# Nanobody variants against a Microbacteriaceae ASCH domain-containing protein

Target, the ASCH domain-containing protein: MRVAPDYTVESFGDSPRLADALLREVTHGAKRATAELATAFHADGDQLPRIGSHWIACDGRGHPAIIMRSTELRLATFNEVDEAFAYDEGEDDRTLASWRREHRRYWERTCAARGVEWSEDDEIVLERFRVVWPPEFAD

Starting nanobody, numbered sequentially like the target: EVQLVESGGGLVQPGRSLTLSCAASGFTFSVLFMGWYRQAPGKQRELVAAIVAGSINYADSVKGRFTISRDNAKNSIYLQMNSLRPEDTALYYCAALLADPSDEVYWGQGTQVTVSS

Computed backbone of the complex, before any changes:
Amino acid sequence: MRVAPDYTVESFGDSPRLADALLREVTHGAKRATAELATAFHADGDQLPRIGSHWIACDGRGHPAIIMRSTELRLATFNEVDEAFAYDEGEDDRTLASWRREHRRYWERTCAARGVEWSEDDEIVLERFRVVWPPEFAD
Amino acid sequence: EVQLVESGGGLVQPGRSLTLSCAASGFTFSVLFMGWYRQAPGKQRELVAAIVAGSINYADSVKGRFTISRDNAKNSIYLQMNSLRPEDTALYYCAALLADPSDEVYWGQGTQVTVSS
Repeated sequence: MRVAPDYTVESFGDSPRLADALLREVTHGAKRATAELATAFHADGDQLPRIGSHWIACDGRGHPAIIMRSTELRLATFNEVDEAFAYDEGEDDRTLASWRREHRRYWERTCAARGVEWSEDDEIVLERFRVVWPPEFAD
Repeated sequence: EVQLVESGGGLVQPGRSLTLSCAASGFTFSVLFMGWYRQAPGKQRELVAAIVAGSINYADSVKGRFTISRDNAKNSIYLQMNSLRPEDTALYYCAALLADPSDEVYWGQGTQVTVSS
């Protein structure tokens, strides 16, 4: 009997350029959290992350670049996300205002691509992580 | 207990080849990463080649000259090193990361490769 891998392999974002940009925020910036709609995991056939689960994040060319381990998971709606999480996600100017603007734009786009309408009441998986490989970026 | 044992190092002339082996045992979780690092005296340890979720990464300095491979039946990885140069002189380490909560990178003891006239 073959056991499925206890990790996922994915890229950040929804395009090669965004994947590279967000990866750079992890490796050269302060990004240590990520957020995704729970329905996006179902649409991709992915399991939801668990505390202690691993994610191999690929660059925009699909090459594995870093390995992360989930350290905190929370379900929330769009308006329940707070300044602390936006700061830890470490994107743009790290404010809640920019977080809301950019994630609304992102989820409107990705939901439209799936043929569904995004709602602020949709469940979001809020994940904090640490980088475990490679050593030069590890926490 | 996870153990990694390297072999195959030695002294060779420039332009020659060596094959490094790493025998692994005690894996109880999925393997996220297995690969080779090297450390020259006075330098930081650097990645040479890795297998990450079935994908292979090489350092730019070794592309086209080194090939990493895996034998799952023997729980081993290999590093074929061709066209060796003096700057490849280093202690070569096998490394592994498992999908477990420890975040521990497991290291072998290292095998010395010396490329000299």

Nothing here has been assayed, so every structure and every effect on binding is a model's prediction.

## A53Y/L97S/D103I

In the starting binder, A53 in CDR2 touches target Y7. In CDR3, L97 rests on target I67 and W133, while D103 contacts target V132 and forms salt bridges with R69 and R130.

With A53Y/L97S/D103I applied, binding is predicted to be reduced, and the start remains the current lead. No reliable binding pose emerges. Serine probably gives up hydrophobic contact and isoleucine cannot pair with arginine, but the three effects cannot be separated.

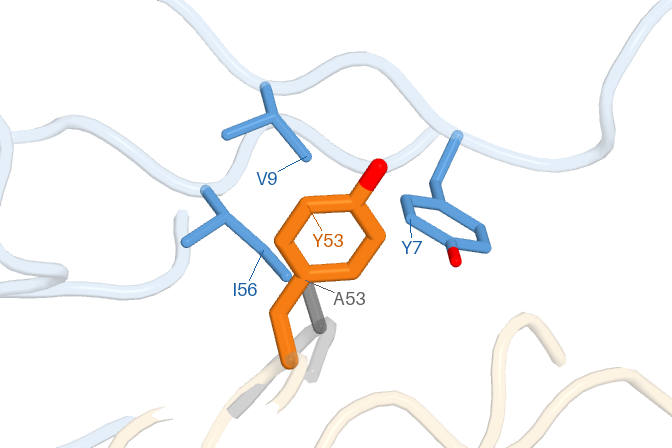
A53Y, with the old side chain in gray, the new one in orange, and target Y7, V9 and I56 in blue. Throughout, dashed lines are the polar contacts of just the one model drawn; the text counts only contacts that most of the models share.

## L32T

Binder L32, in CDR1, sits against target Y7, H54, I56 and I67.

L32T leaves the nanobody a much weaker binder in the prediction and is dropped. The model cannot place this variant with confidence. Threonine is shorter and more polar than leucine, so it likely covers this largely hydrophobic patch poorly.

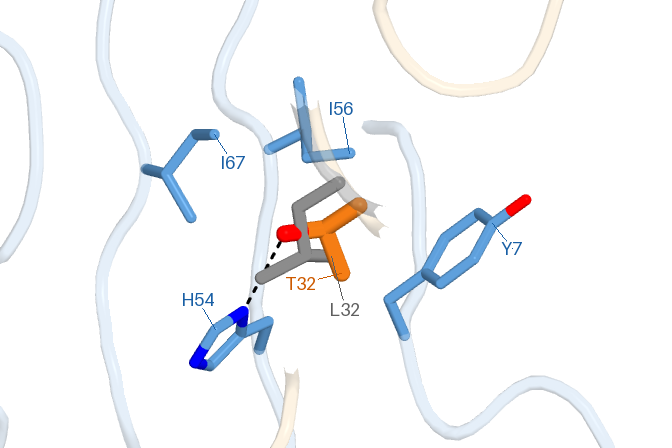
L32T beside target Y7, H54, I56 and I67.

## L32H/S55A/L97M

This variant changes binder L32 along with S55, a CDR2 residue touching target P64, and L97, which lies on target I67 and W133.

The predicted consequence is greatly weakened binding, so none of the three is kept. There is no trustworthy pose to inspect. A polar ring at position 32 is a plausible culprit given L32T, though the other substitutions may contribute.

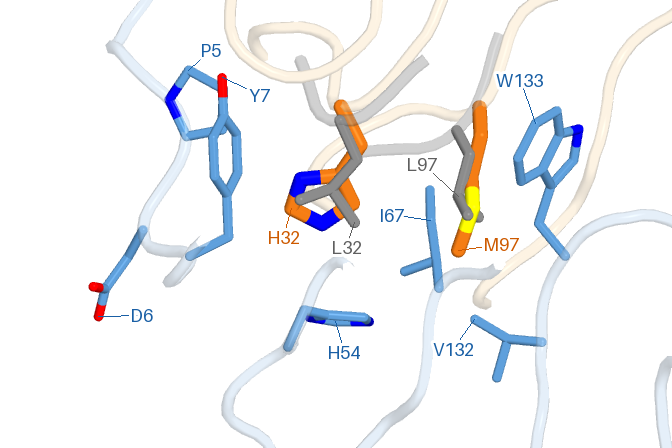
L32H and L97M, with target residues including Y7, H54, I67 and W133.

## S55R/S102N/V105I

Binder S55 touches only target P64, and the CDR3 residues S102 and V105 make no consistent target contact.

With these substitutions applied, modelled binding is enhanced, and the variant becomes the current lead. R55 keeps the P64 contact and hydrogen bonds to the backbone of target G62. I105 reaches target P135, while N102 still has no steady partner. The longer side chains at 55 and 105 probably extend the interface, but neither can be credited alone.

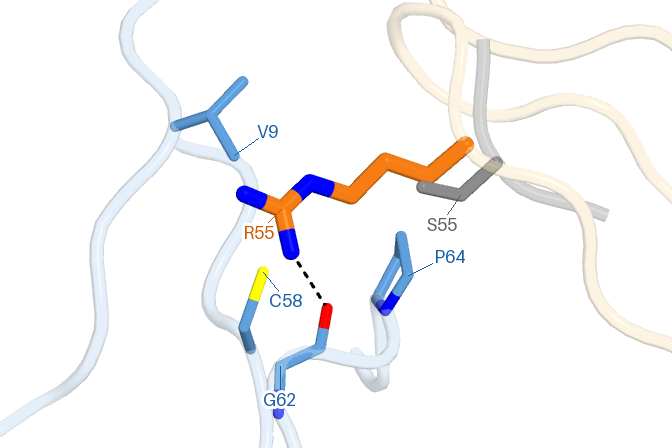
S55R near target V9, C58, G62 and P64.

## L32G

In the current lead, L32 contacts target Y7, H54 and I67.

L32G is expected to leave the nanobody a weaker binder and is set aside. Its pose is uncertain, but removing the side chain presumably leaves the patch uncovered and may loosen CDR1.

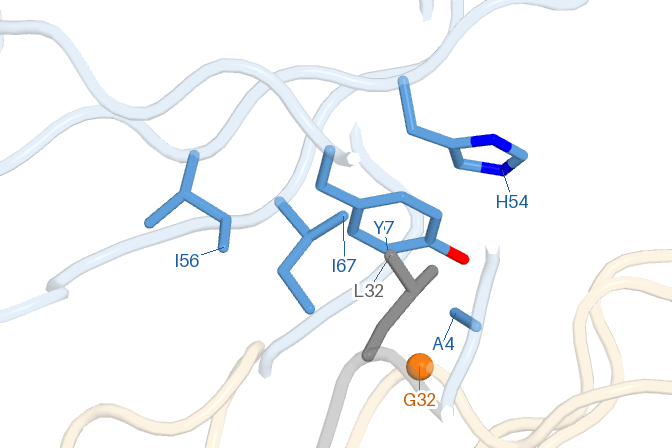
L32G with target A4, Y7, H54, I56 and I67.

## L97P

Binder L97, near the beginning of CDR3, leans on target I67 and W133.

The computed consequence of L97P is sharply weakened binding, and leucine stays. The model settles on no convincing complex. Proline has less reach, lacks a backbone NH and restricts the backbone, so it could disturb both the packing and the loop's shape.

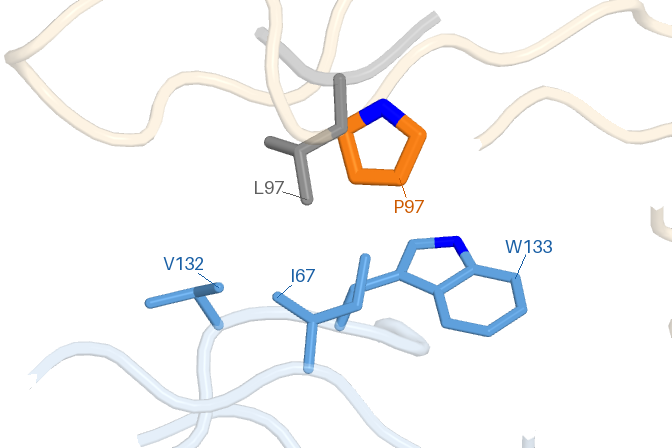
L97P next to target I67, V132 and W133.

## V52L

Binder V52, in CDR2, nestles among target I56, P64, I67 and W133.

With V52L applied, predicted binding is roughly maintained, so the current lead stands. L52 loses I56 but keeps the other partners, and binder L47 gains contact with target W133. This nonpolar surface seems to accept a slightly larger aliphatic residue without rewarding it.

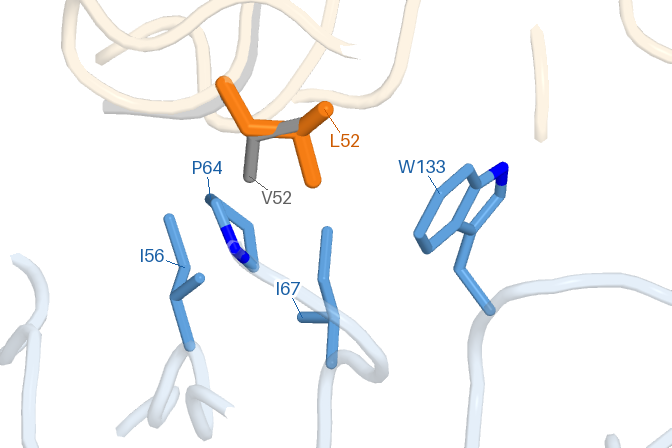
V52L among target I56, P64, I67 and W133.

## V31T

Binder V31, in CDR1, only grazes target Y7.

V31T leaves an about equally good binder in the model and is not adopted. Threonine has a similar shape and the same marginal contact. Unlike its neighbor at 32, this position probably buries too little surface for a hydroxyl to matter.

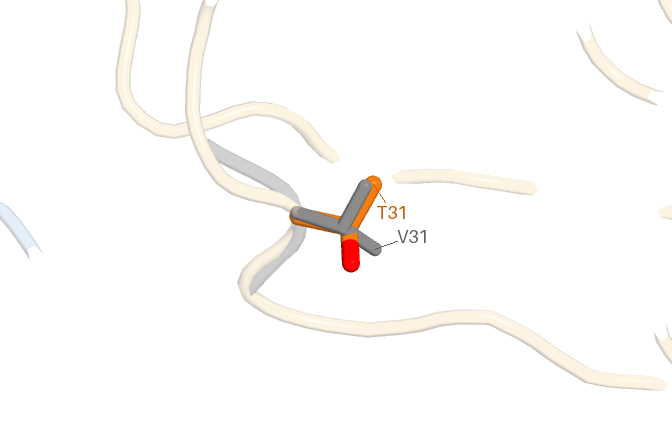
V31T, with no target residue close enough to be drawn.

## F33M/A53G

Binder F33, in CDR1, lies against target W133, and binder A53 against target Y7.

The predicted consequence is strengthened binding, making this the current lead. M33 retains W133, while G53 just brushes target Y7, V9 and I56. Binder L47 picks up target W133 and binder R55 adds target V9 and C58, although binder L97 loses target I67. Removing a methyl group may let CDR2 settle differently, or flexible methionine may fit the tryptophan better; this variant cannot distinguish the two.

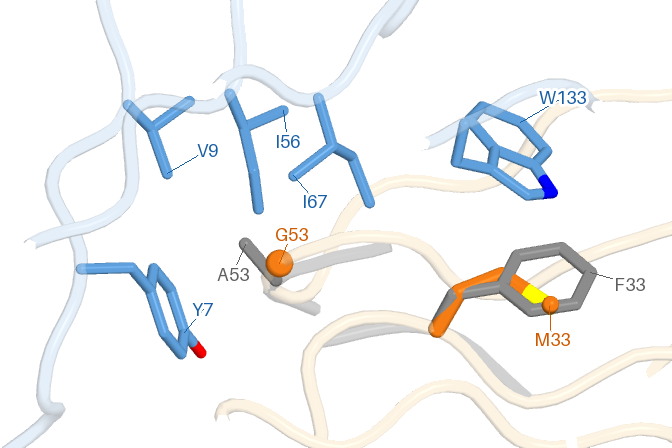
A53G and F33M with target Y7, V9, I56, I67 and W133.

## L32F/R55Y/P101H

Binder L32 contacts target Y7, H54 and I67. Binder R55 lies along target V9, C58 and P64 and bonds to the G62 backbone, while P101 in CDR3 hardly reaches target R69.

With all three applied, computed binding is greatly reduced, and the variant is dropped. F32 loses I67, and Y55 loses C58 and the G62 hydrogen bond. Binder S30 also lets go of target D6, and binder L47 of target W133. A backbone hydrogen bond from H101 to target R69 and new contacts from binder Y37 and W107 to target P135 do not compensate. The rigid rings probably fit poorly where leucine and arginine could adapt.

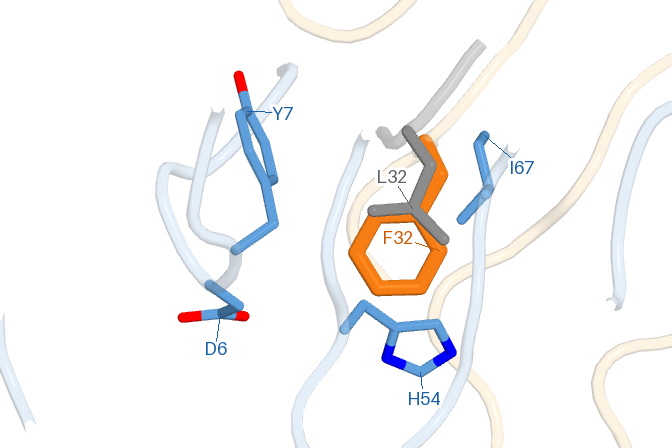
L32F beside target D6, Y7, H54 and I67.

## M33F/V52I

Binder M33 touches target W133, and binder V52 touches target I56, P64, I67 and W133.

M33F/V52I leaves predicted binding about as strong, so the current lead is unchanged. F33 keeps W133, while I52 loses I67. Binder S30 and A99 gain target Y7 and H54 respectively, and binder I105 loses target P135. Phenylalanine returning at no clear cost hints that A53G mattered more in the earlier pair, unless V52I masks a loss.

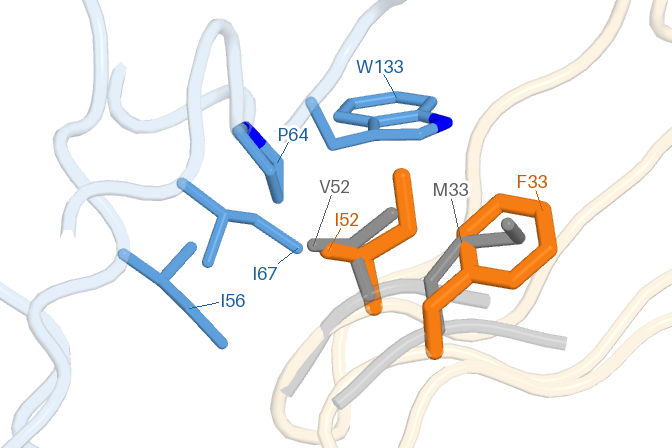
V52I and M33F with target I56, P64, I67 and W133.

## M33F/V52I/P101D

The same pair, facing the patch around target W133, is joined by a substitution at binder P101, which skims target R69.

The modelled consequence is essentially preserved binding, and nothing is carried forward. F33 and I52 have the same partners as in the previous variant, with small gains and losses elsewhere. Aspartate could in principle pair with R69, but D101 scarcely touches it, which may be why the charge adds nothing evident.

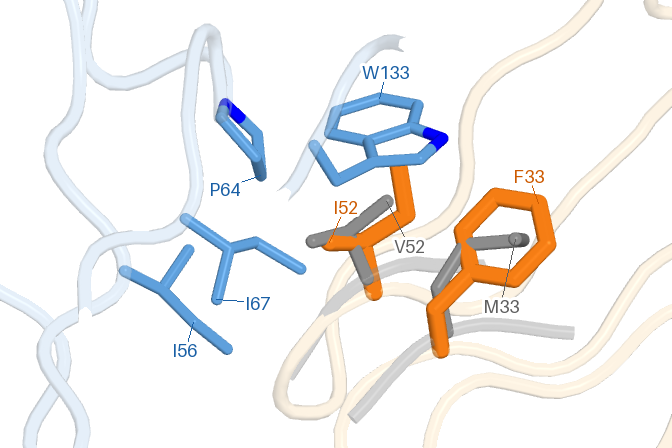
The V52I and M33F substitutions of this variant, near target I56, P64, I67 and W133.

## V52I

Here binder V52 changes alone, within its cluster of target I56, P64, I67 and W133.

With V52I applied, binding is expected to be about maintained, and valine stays. I52 keeps all the same partners, as suits a similar branched side chain. It therefore seems unlikely that V52I hides a cost of M33F, which indirectly supports a role for G53.

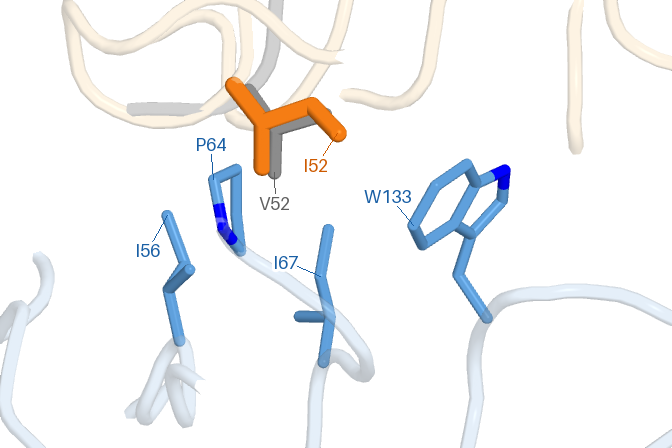
V52I among target I56, P64, I67 and W133.

## L32Y/V52D/I105W

Binder L32 meets target Y7, H54 and I67, binder V52 occupies the adjoining hydrophobic cluster, and binder I105 touches target P135.

These substitutions leave a far weaker predicted binder and are discarded. No dependable pose is available. Burying aspartate among nonpolar residues is likely costly, and the large rings may not fit, but the blame cannot be apportioned.

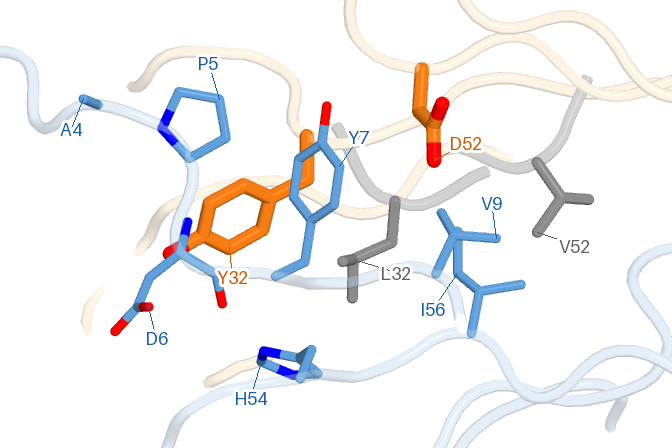
L32Y and V52D, with target residues including Y7, V9, H54 and I56.

## N57V

Binder N57, in CDR2, hydrogen bonds to the backbone of target P64.

The predicted consequence of N57V is strengthened binding, and it becomes the current lead. V57 packs against P64, and binder L97 regains target I67. Binder S30 loses its packing with target D6, as does binder R55 with target V9 and C58. A hydrogen bond must compete with water, so nonpolar contact with the proline ring may be worth more here.

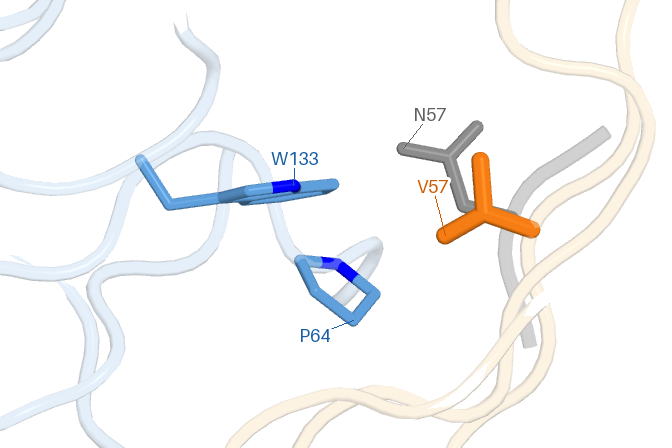
N57V near target P64 and W133.

## The resulting design

The best design overall carries F33M/A53G/S55R/N57V/S102N/V105I. It is predicted to bind far better than the start, with a confidently modelled interface.

Final sequence: EVQLVESGGGLVQPGRSLTLSCAASGFTFSVLMMGWYRQAPGKQRELVAAIVGGRIVYADSVKGRFTISRDNAKNSIYLQMNSLRPEDTALYYCAALLADPNDEIYWGQGTQVTVSS

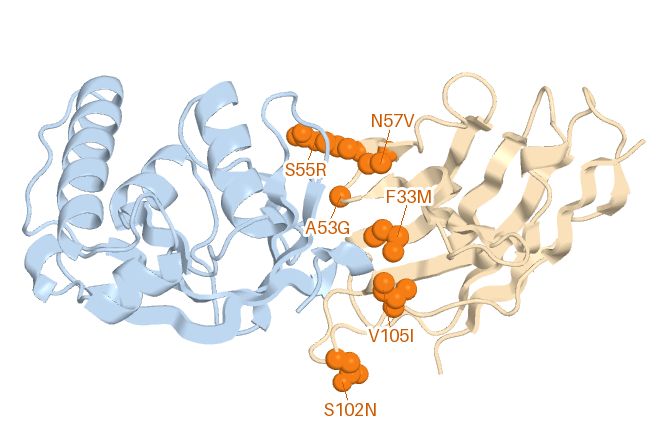
The whole final complex, with the target in pale blue, the binder in pale orange, and side chains that differ from the start as orange spheres.

## What this target wants from a binder

The predictions favor moderately sized hydrophobic side chains over target Y7, I56, P64, I67 and W133. On the binder, that means leucine at 32 and 97, valine at 57, valine, isoleucine or leucine at 52, and methionine or phenylalanine at 33. G53, R55 and I105 belong to favored combinations, though none is tested alone.

Around this core, the final model has hydrogen bonds from binder S30, Y37 and R55 to target D6, W133 and G62 respectively. Binder D103 bonds to target H54 and forms a salt bridge with target R69, so an acid there looks worth keeping.

The predictions argue against proline at 97 and against replacing L32, since every variant that does so fares worse. Less certainly, because they appear only in combinations, they also disfavor a charge at 52 and tyrosine at 53 or 55.